Interviewer: The target is an archaeal riboflavin synthase, with this sequence: MKINIGIADTTFSRVDMGKMAINEIENTTTKVSIIRYTVPGMKDLPVACKILFEKYNCEICIALGMPGPEEKDKICAHEASQGIIMCQLMIEKHIIECFVHEDEGNTPKELITICENRARKHAQNVLKILFEKDWLIKNAGMGLRQGHPDAGPIRK

The starting minibinder has this sequence: ESLFEFIFGDGGSEEEAKAFVREYLAQNGISEEQRAAAEEALEAVEAYFANKDSKDEDARRKAFRRLSIVSDKLDELFQ

Designer: All the structures and effects on binding described here are computed by a prediction model, not measured in a laboratory.

Interviewer: What does Asp53→Gly do, in a loop of the binder?

Designer: It gives a predicted loss. Asp53 rests against the target's Lys138 and forms a salt bridge with it. Glycine has no side chain to do either, and the model cannot place this variant on the target with confidence. The missing charge may matter, as may a looser loop. The starting design stays.

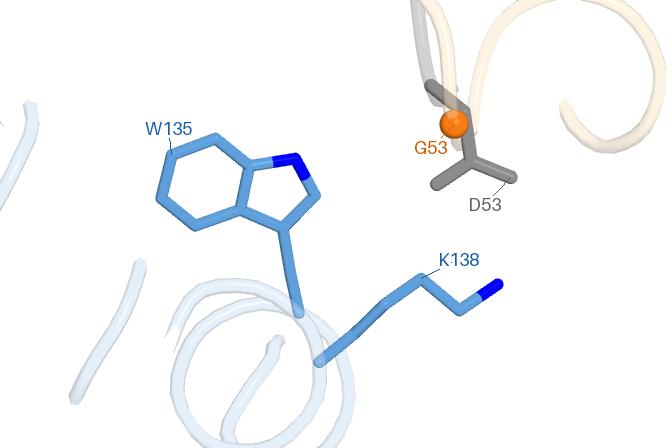
Asp53→Gly near target Trp135 and Lys138, with the old side chain in gray, the new residue in orange and the target's residues in blue. These views use one predicted model apiece and draw its polar contacts as dashes; some don't hold up in repeat predictions, and the text doesn't count them.

Interviewer: How about Tyr48→Lys, in the binder's third helix?

Designer: That variant scores below the starting design, so tyrosine stays. Tyr48 hydrogen bonds to the target's Glu132. Lysine might seem a natural partner for a glutamate, but no reliable complex emerges with it. Perhaps the rigid ring positions its hydroxyl in a way that a flexible chain cannot imitate.

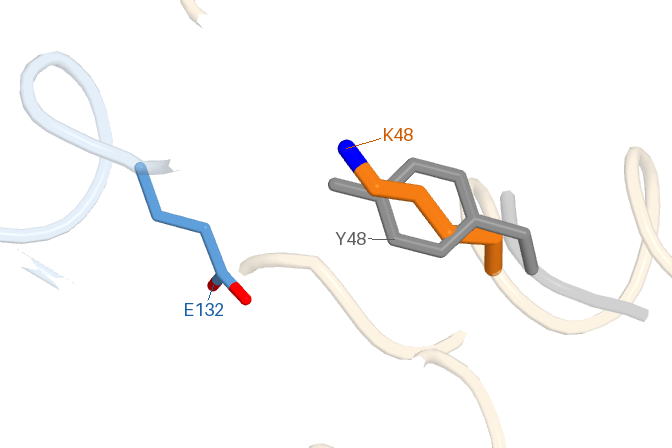
Tyr48→Lys beside target Glu132.

Interviewer: And Phe4→Glu, in the first helix?

Designer: It is predicted to be damaging and is dropped. Phe4 lies against the target's Lys31 and Phe131, whereas the glutamate variant has no well-defined bound position. Glutamate could in principle pair with the lysine, but this patch appears to favor a nonpolar surface.

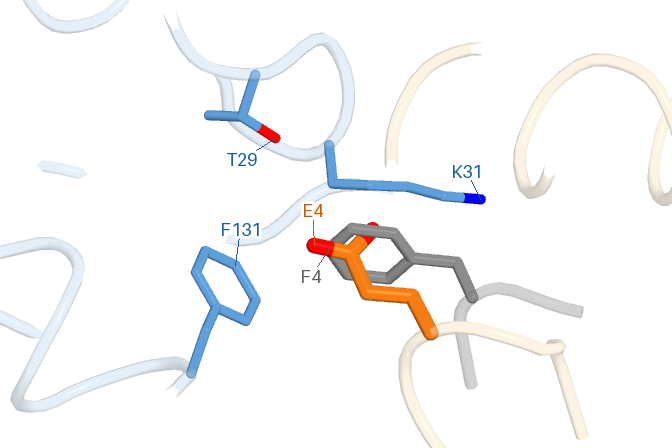
Phe4→Glu with target Thr29, Lys31 and Phe131.

Interviewer: What happens with Gly9→Phe, in the same helix?

Designer: That is a predicted gain. Gly9 has no consistent contact with the target, while phenylalanine reaches the target's Ile3 and Phe131. Covering these hydrophobic side chains probably accounts for the benefit. Elsewhere, the binder's Ser68 trades its hydrogen bonding with target Thr30 for Thr29 and stops leaning on Lys31. This variant becomes the best design so far.

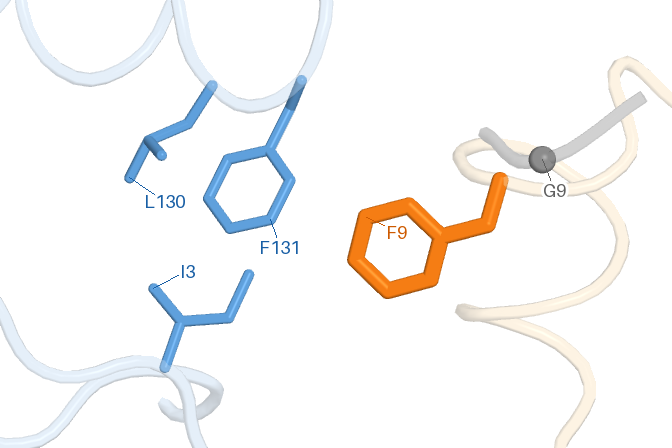
Gly9→Phe with target Ile3, Leu130 and Phe131.

Interviewer: With Phe9 in place, what does Arg65→Gln do in the binder's fourth helix?

Designer: The result is a large predicted loss. Arg65 lies along the target's Asn27 and Thr28, hydrogen bonds to the backbone of Glu26, and shares a backbone-to-backbone hydrogen bond with Thr28. With glutamine, the model settles on no convincing arrangement. A shorter, neutral side chain may be unable to cover this helix end in the same way, and arginine is kept.

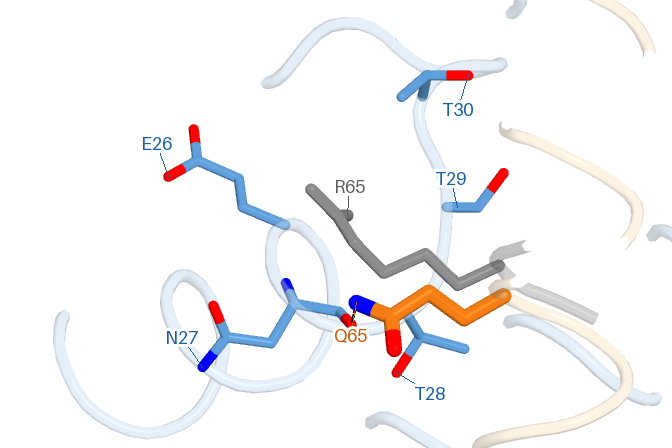
Arg65→Gln alongside the target stretch from Glu26 to Thr30.

Interviewer: Further along that helix, how does Asp72→Tyr fare?

Designer: It scores far below the best design so far. Asp72 hydrogen bonds to Thr30 and forms a salt bridge with Lys31, both in a target loop. Tyrosine removes the charge and adds bulk, either of which could explain why the binder's placement becomes uncertain. Aspartate stays.

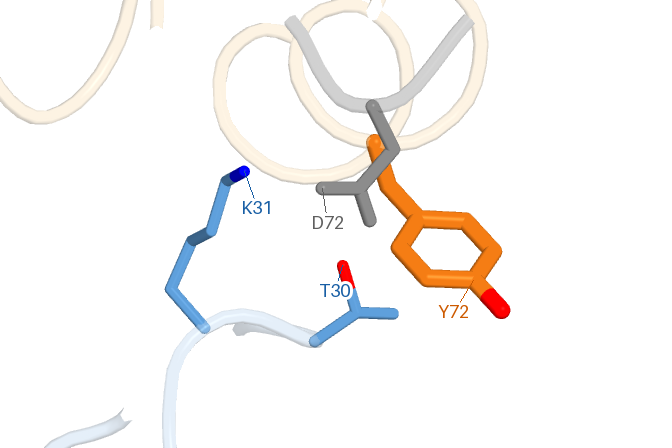
Asp72→Tyr beside target Thr30 and Lys31.

Interviewer: What about Glu1→Gln, at the binder's amino terminus, together with Phe9→Met?

Designer: The pair is predicted to be advantageous. Neither glutamate nor glutamine at position 1 keeps a contact with the target. Met9 touches the target's Ile3 and Phe131, as phenylalanine does, and the binder's Ser68 regains its hydrogen bonding to target Thr30. Flexible methionine may let the binder settle more comfortably, but the mutations come together, so neither can take the credit alone. Both are carried forward.

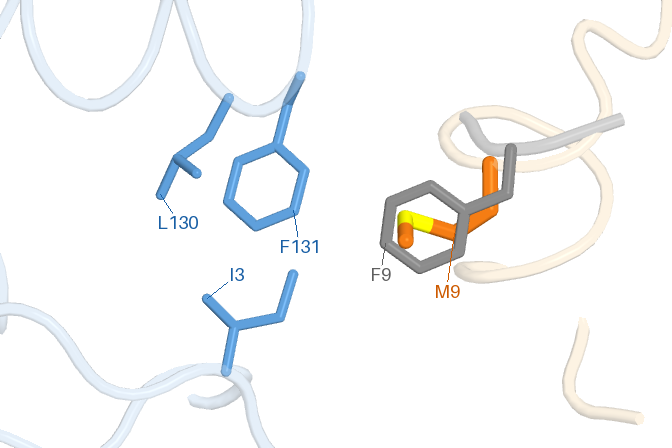
Phe9→Met with target Ile3, Leu130 and Phe131.

Interviewer: On that design, what is the effect of Asp53→Thr in the loop?

Designer: It is much less likely to bind, by the model, and is set aside. Threonine still touches the target's Lys138 but cannot form aspartate's salt bridge. A new salt bridge between binder Glu57 and target Lys128 does not make up the difference. Since glycine also loses here, the negative charge looks like the important feature.

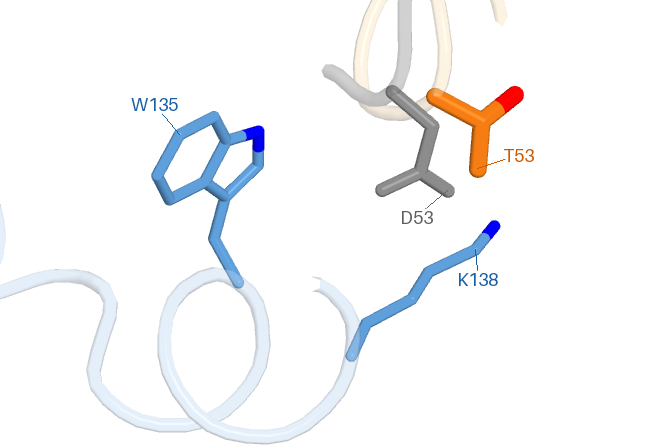
Asp53→Thr near target Trp135 and Lys138.

Interviewer: And Asp72→Gln, in the fourth helix?

Designer: That brings a predicted loss, so Asp72 remains. Glutamine preserves the hydrogen bond to the target's Thr30 but gives up the salt bridge with Lys31. The binder's Glu57 also loses a hydrogen bond to target Gln124. Taken with the tyrosine variant, this suggests that position 72 needs a charge as well as a hydrogen bonding group.

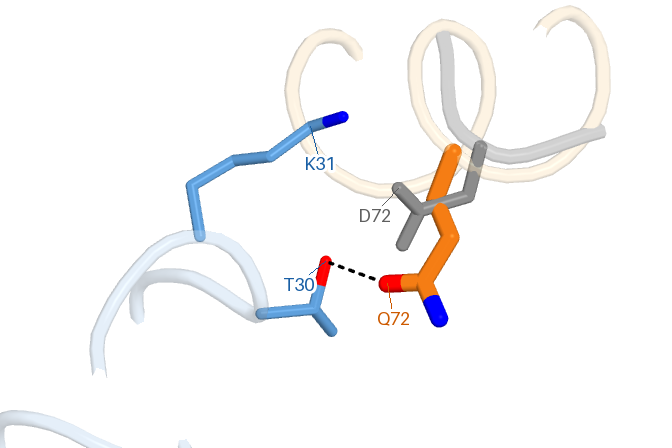
Asp72→Gln beside target Thr30 and Lys31.

Interviewer: How does Arg65→Glu turn out?

Designer: It is predicted to be severely damaging. Arginine's contacts with the target's Glu26, Asn27 and Thr28 give way to a complex the model cannot resolve. Exposed backbone carbonyls at the end of a helix generally suit a positive hydrogen bond donor better than an acid. Neutral glutamine also fares badly, however, so repulsion alone is an unlikely explanation. Arginine stays, and its reach and charge probably both help.

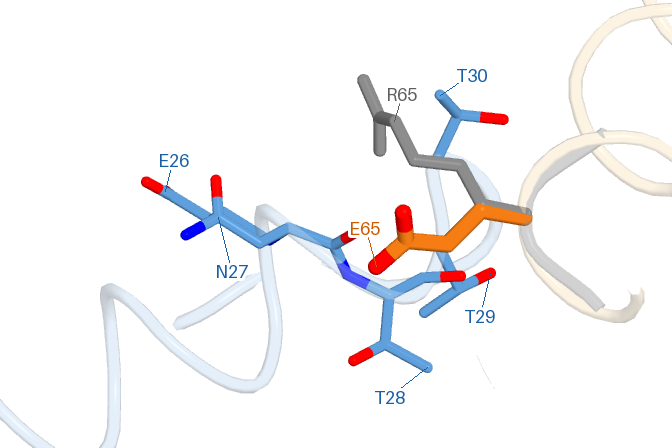
Arg65→Glu, with the variant overlaid on the earlier design's pose, alongside target Glu26 to Thr30.

Interviewer: What about its neighbor, Phe64→Leu?

Designer: That gives a large predicted loss and is not kept. Phe64 sits among the target's Thr28, Thr29, Phe131 and Glu132, bridging segments that are far apart in sequence. Leucine leaves the binder without a dependable docking position. It is hydrophobic too, so the size and flat face of the ring seem to be what this site favors.

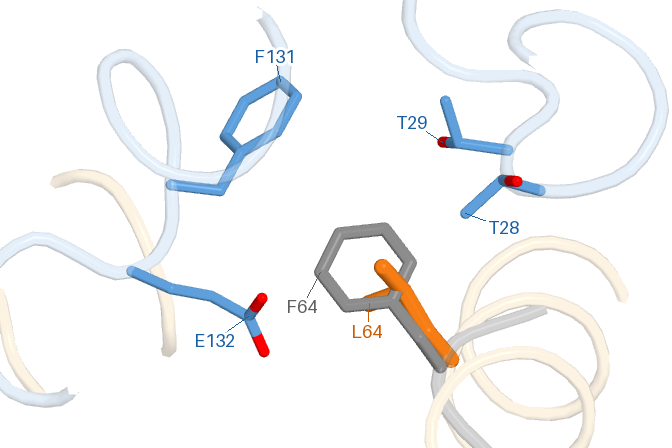
Phe64→Leu among target Thr28, Thr29, Phe131 and Glu132.

Interviewer: Near the start of that helix, what does Glu57→Trp do?

Designer: The variant scores below the best design so far. Glu57 forms salt bridges with the target's Arg120 and Lys121 and a hydrogen bond to Gln124. Tryptophan instead lies against the target's Glu24, Thr28 and Gln124 and hydrogen bonds to Glu24.

Other binder residues shift as well. Arg60 gains a salt bridge with target Glu132, Arg61 touches target Asn27 but loses its salt bridge with Glu24, and Ser68 loses hydrogen bonding to target Thr30. The new contacts apparently do not repay the polar ones they displace, so glutamate stays.

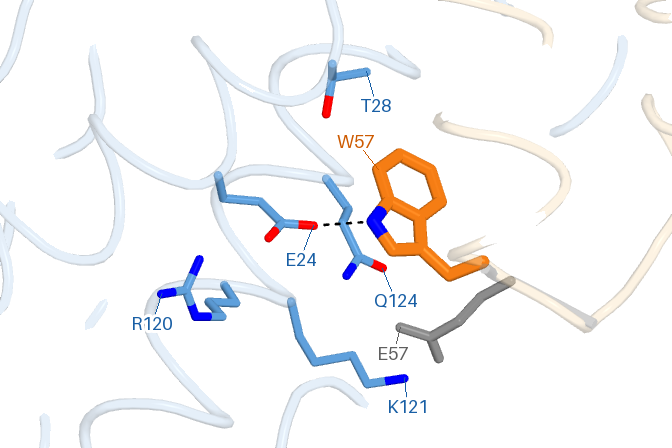
Glu57→Trp with target Glu24, Thr28, Arg120, Lys121 and Gln124.

Interviewer: Back in the first helix, how does Phe4→Trp fare?

Designer: It is more likely to bind, by the model. Tryptophan rests on the same target residues as phenylalanine, Lys31 and Phe131, and the binder's Phe8 now also reaches target Glu132. Given the loss with glutamate here, a broad aromatic face seems to suit this patch, and the larger ring may cover it better. Trp4 joins Gln1 and Met9 in the best design so far.

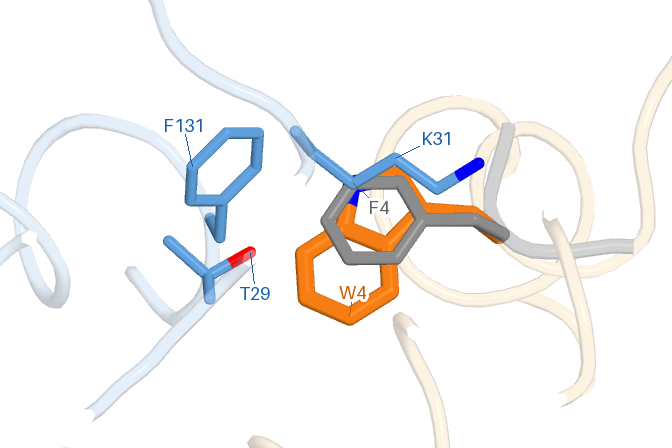
Phe4→Trp with target Thr29, Lys31 and Phe131.

Interviewer: What happens with Ile69→Val, in the fourth helix?

Designer: It is predicted to be tolerated, with essentially no change. Either side chain only grazes the target's Thr30, so trimming a carbon presumably takes little from the interface. With no clear gain, isoleucine stays.

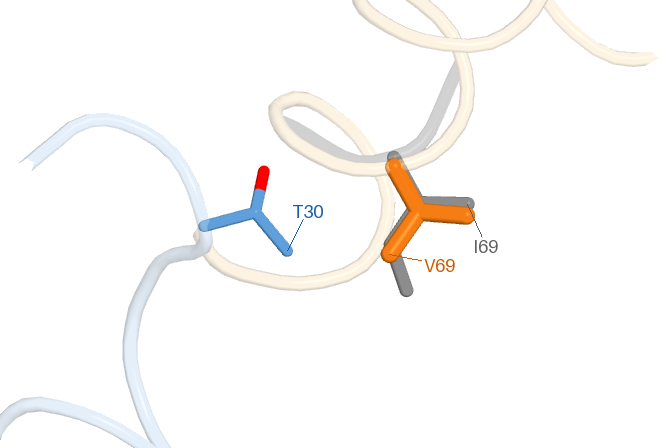
Ile69→Val near target Thr30.

Interviewer: And Asn28→Pro, in a loop of the binder?

Designer: That scores about level with the best design so far. Neither residue has a lasting contact with the target, and the loop appears to accommodate proline's restricted backbone. Asparagine is retained.

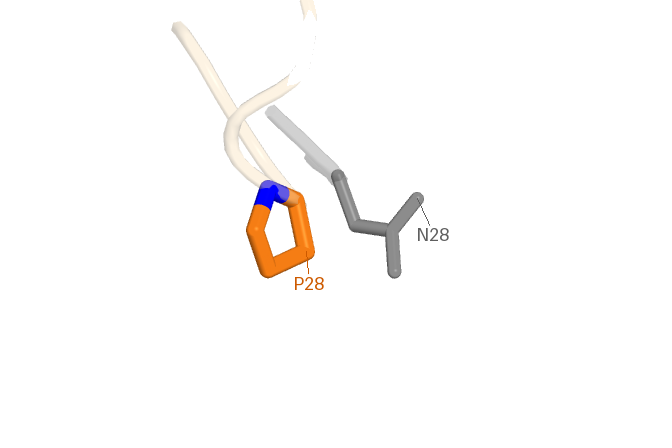
Asn28→Pro in the binder, with no target residue near enough to be drawn.

Interviewer: What does Phe8→Asn do, in the first helix?

Designer: It causes a large predicted loss. Phe8 presses against the target's Phe131 and Glu132, while the small, polar asparagine only brushes Phe131. The binder also loses Met9's contact with target Phe131, Tyr48's hydrogen bond to target Glu132 and Glu57's salt bridge with target Lys121, although its Arg60 gains a salt bridge with Glu132. Such scattered changes suggest that the ring helps seat the whole binder. Phe8 is kept.

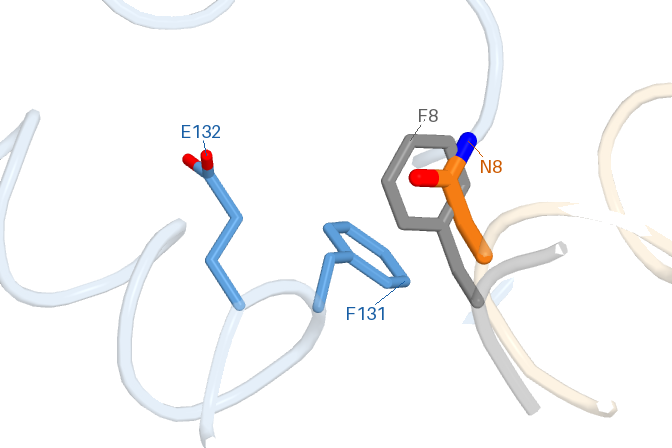
Phe8→Asn beside target Phe131 and Glu132.

Interviewer: How about Tyr48→Phe in the third helix, combined with Ser68→Val in the fourth?

Designer: That variant is far less likely to bind, by the model. Tyr48 touches and hydrogen bonds to the target's Glu132. Ser68 fits against the target's Thr29 and Lys31 and hydrogen bonds to both the backbone and side chain of Thr30. Each mutation removes a hydroxyl, valine also adds bulk, and no trustworthy complex is predicted. Lost hydrogen bonding is a plausible cause, but the effects of the mutations cannot be separated. Neither is carried forward.

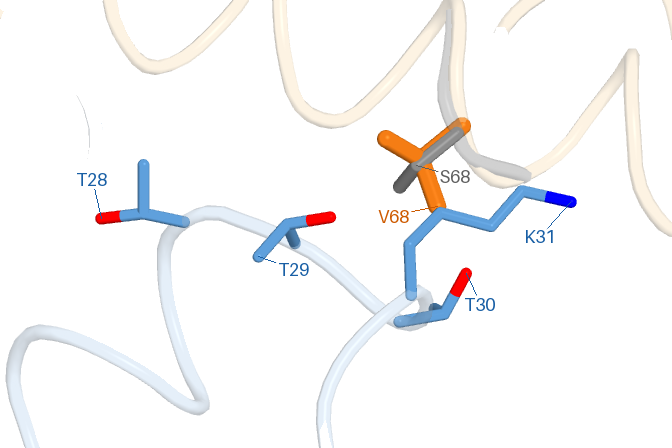
Ser68→Val, with the variant overlaid on the earlier design's pose, alongside target Thr28 to Lys31.

Interviewer: Which design comes out best overall?

Designer: The one carrying Glu1→Gln, Phe4→Trp and Gly9→Met relative to the start. By the model it is far more likely to bind than the starting design, and its interface is predicted with confidence. Its sequence is: QSLWEFIFMDGGSEEEAKAFVREYLAQNGISEEQRAAAEEALEAVEAYFANKDSKDEDARRKAFRRLSIVSDKLDELFQ

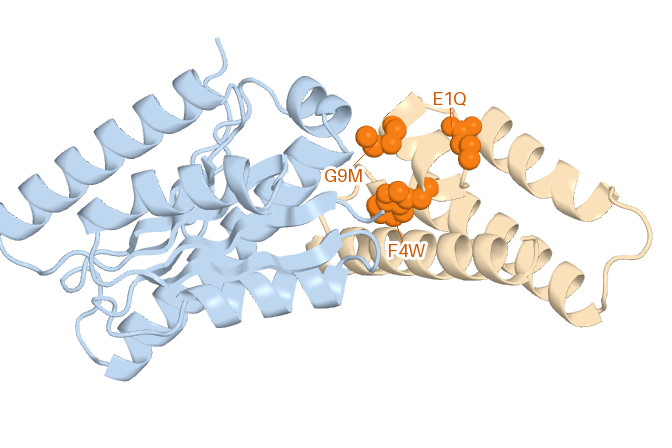
The whole final complex, with the target in pale blue, the binder in pale orange and the side chains that differ from the start as orange spheres.

Interviewer: So what does this target want from a binder?

Designer: The predictions favor a hydrophobic cluster around the target's Phe131. On the binder, that means aromatic rings at positions 4, 8 and 64, with tryptophan preferred at 4, and a sizeable nonpolar side chain such as methionine at 9.

Around that cluster, they favor matched polar groups. Acidic binder residues at 53, 57 and 72 meet positive charges on the target: Lys138 for the first, Arg120 and Lys121 for the second, and Lys31 for the third. Arginine at 65 lies along the target's Asn27 and Thr28. The hydroxyls of binder Tyr48 and Ser68 meet target Glu132 and Thr30 respectively and look worth keeping, though serine's contribution is not isolated.

Binder positions 28 and 69 each tolerate the substitution tried. What the predictions disfavor is making the aromatic positions smaller or polar, replacing Arg65 with a shorter neutral or acidic residue, and giving up those acidic residues' salt bridges, even for a side chain that still touches the target.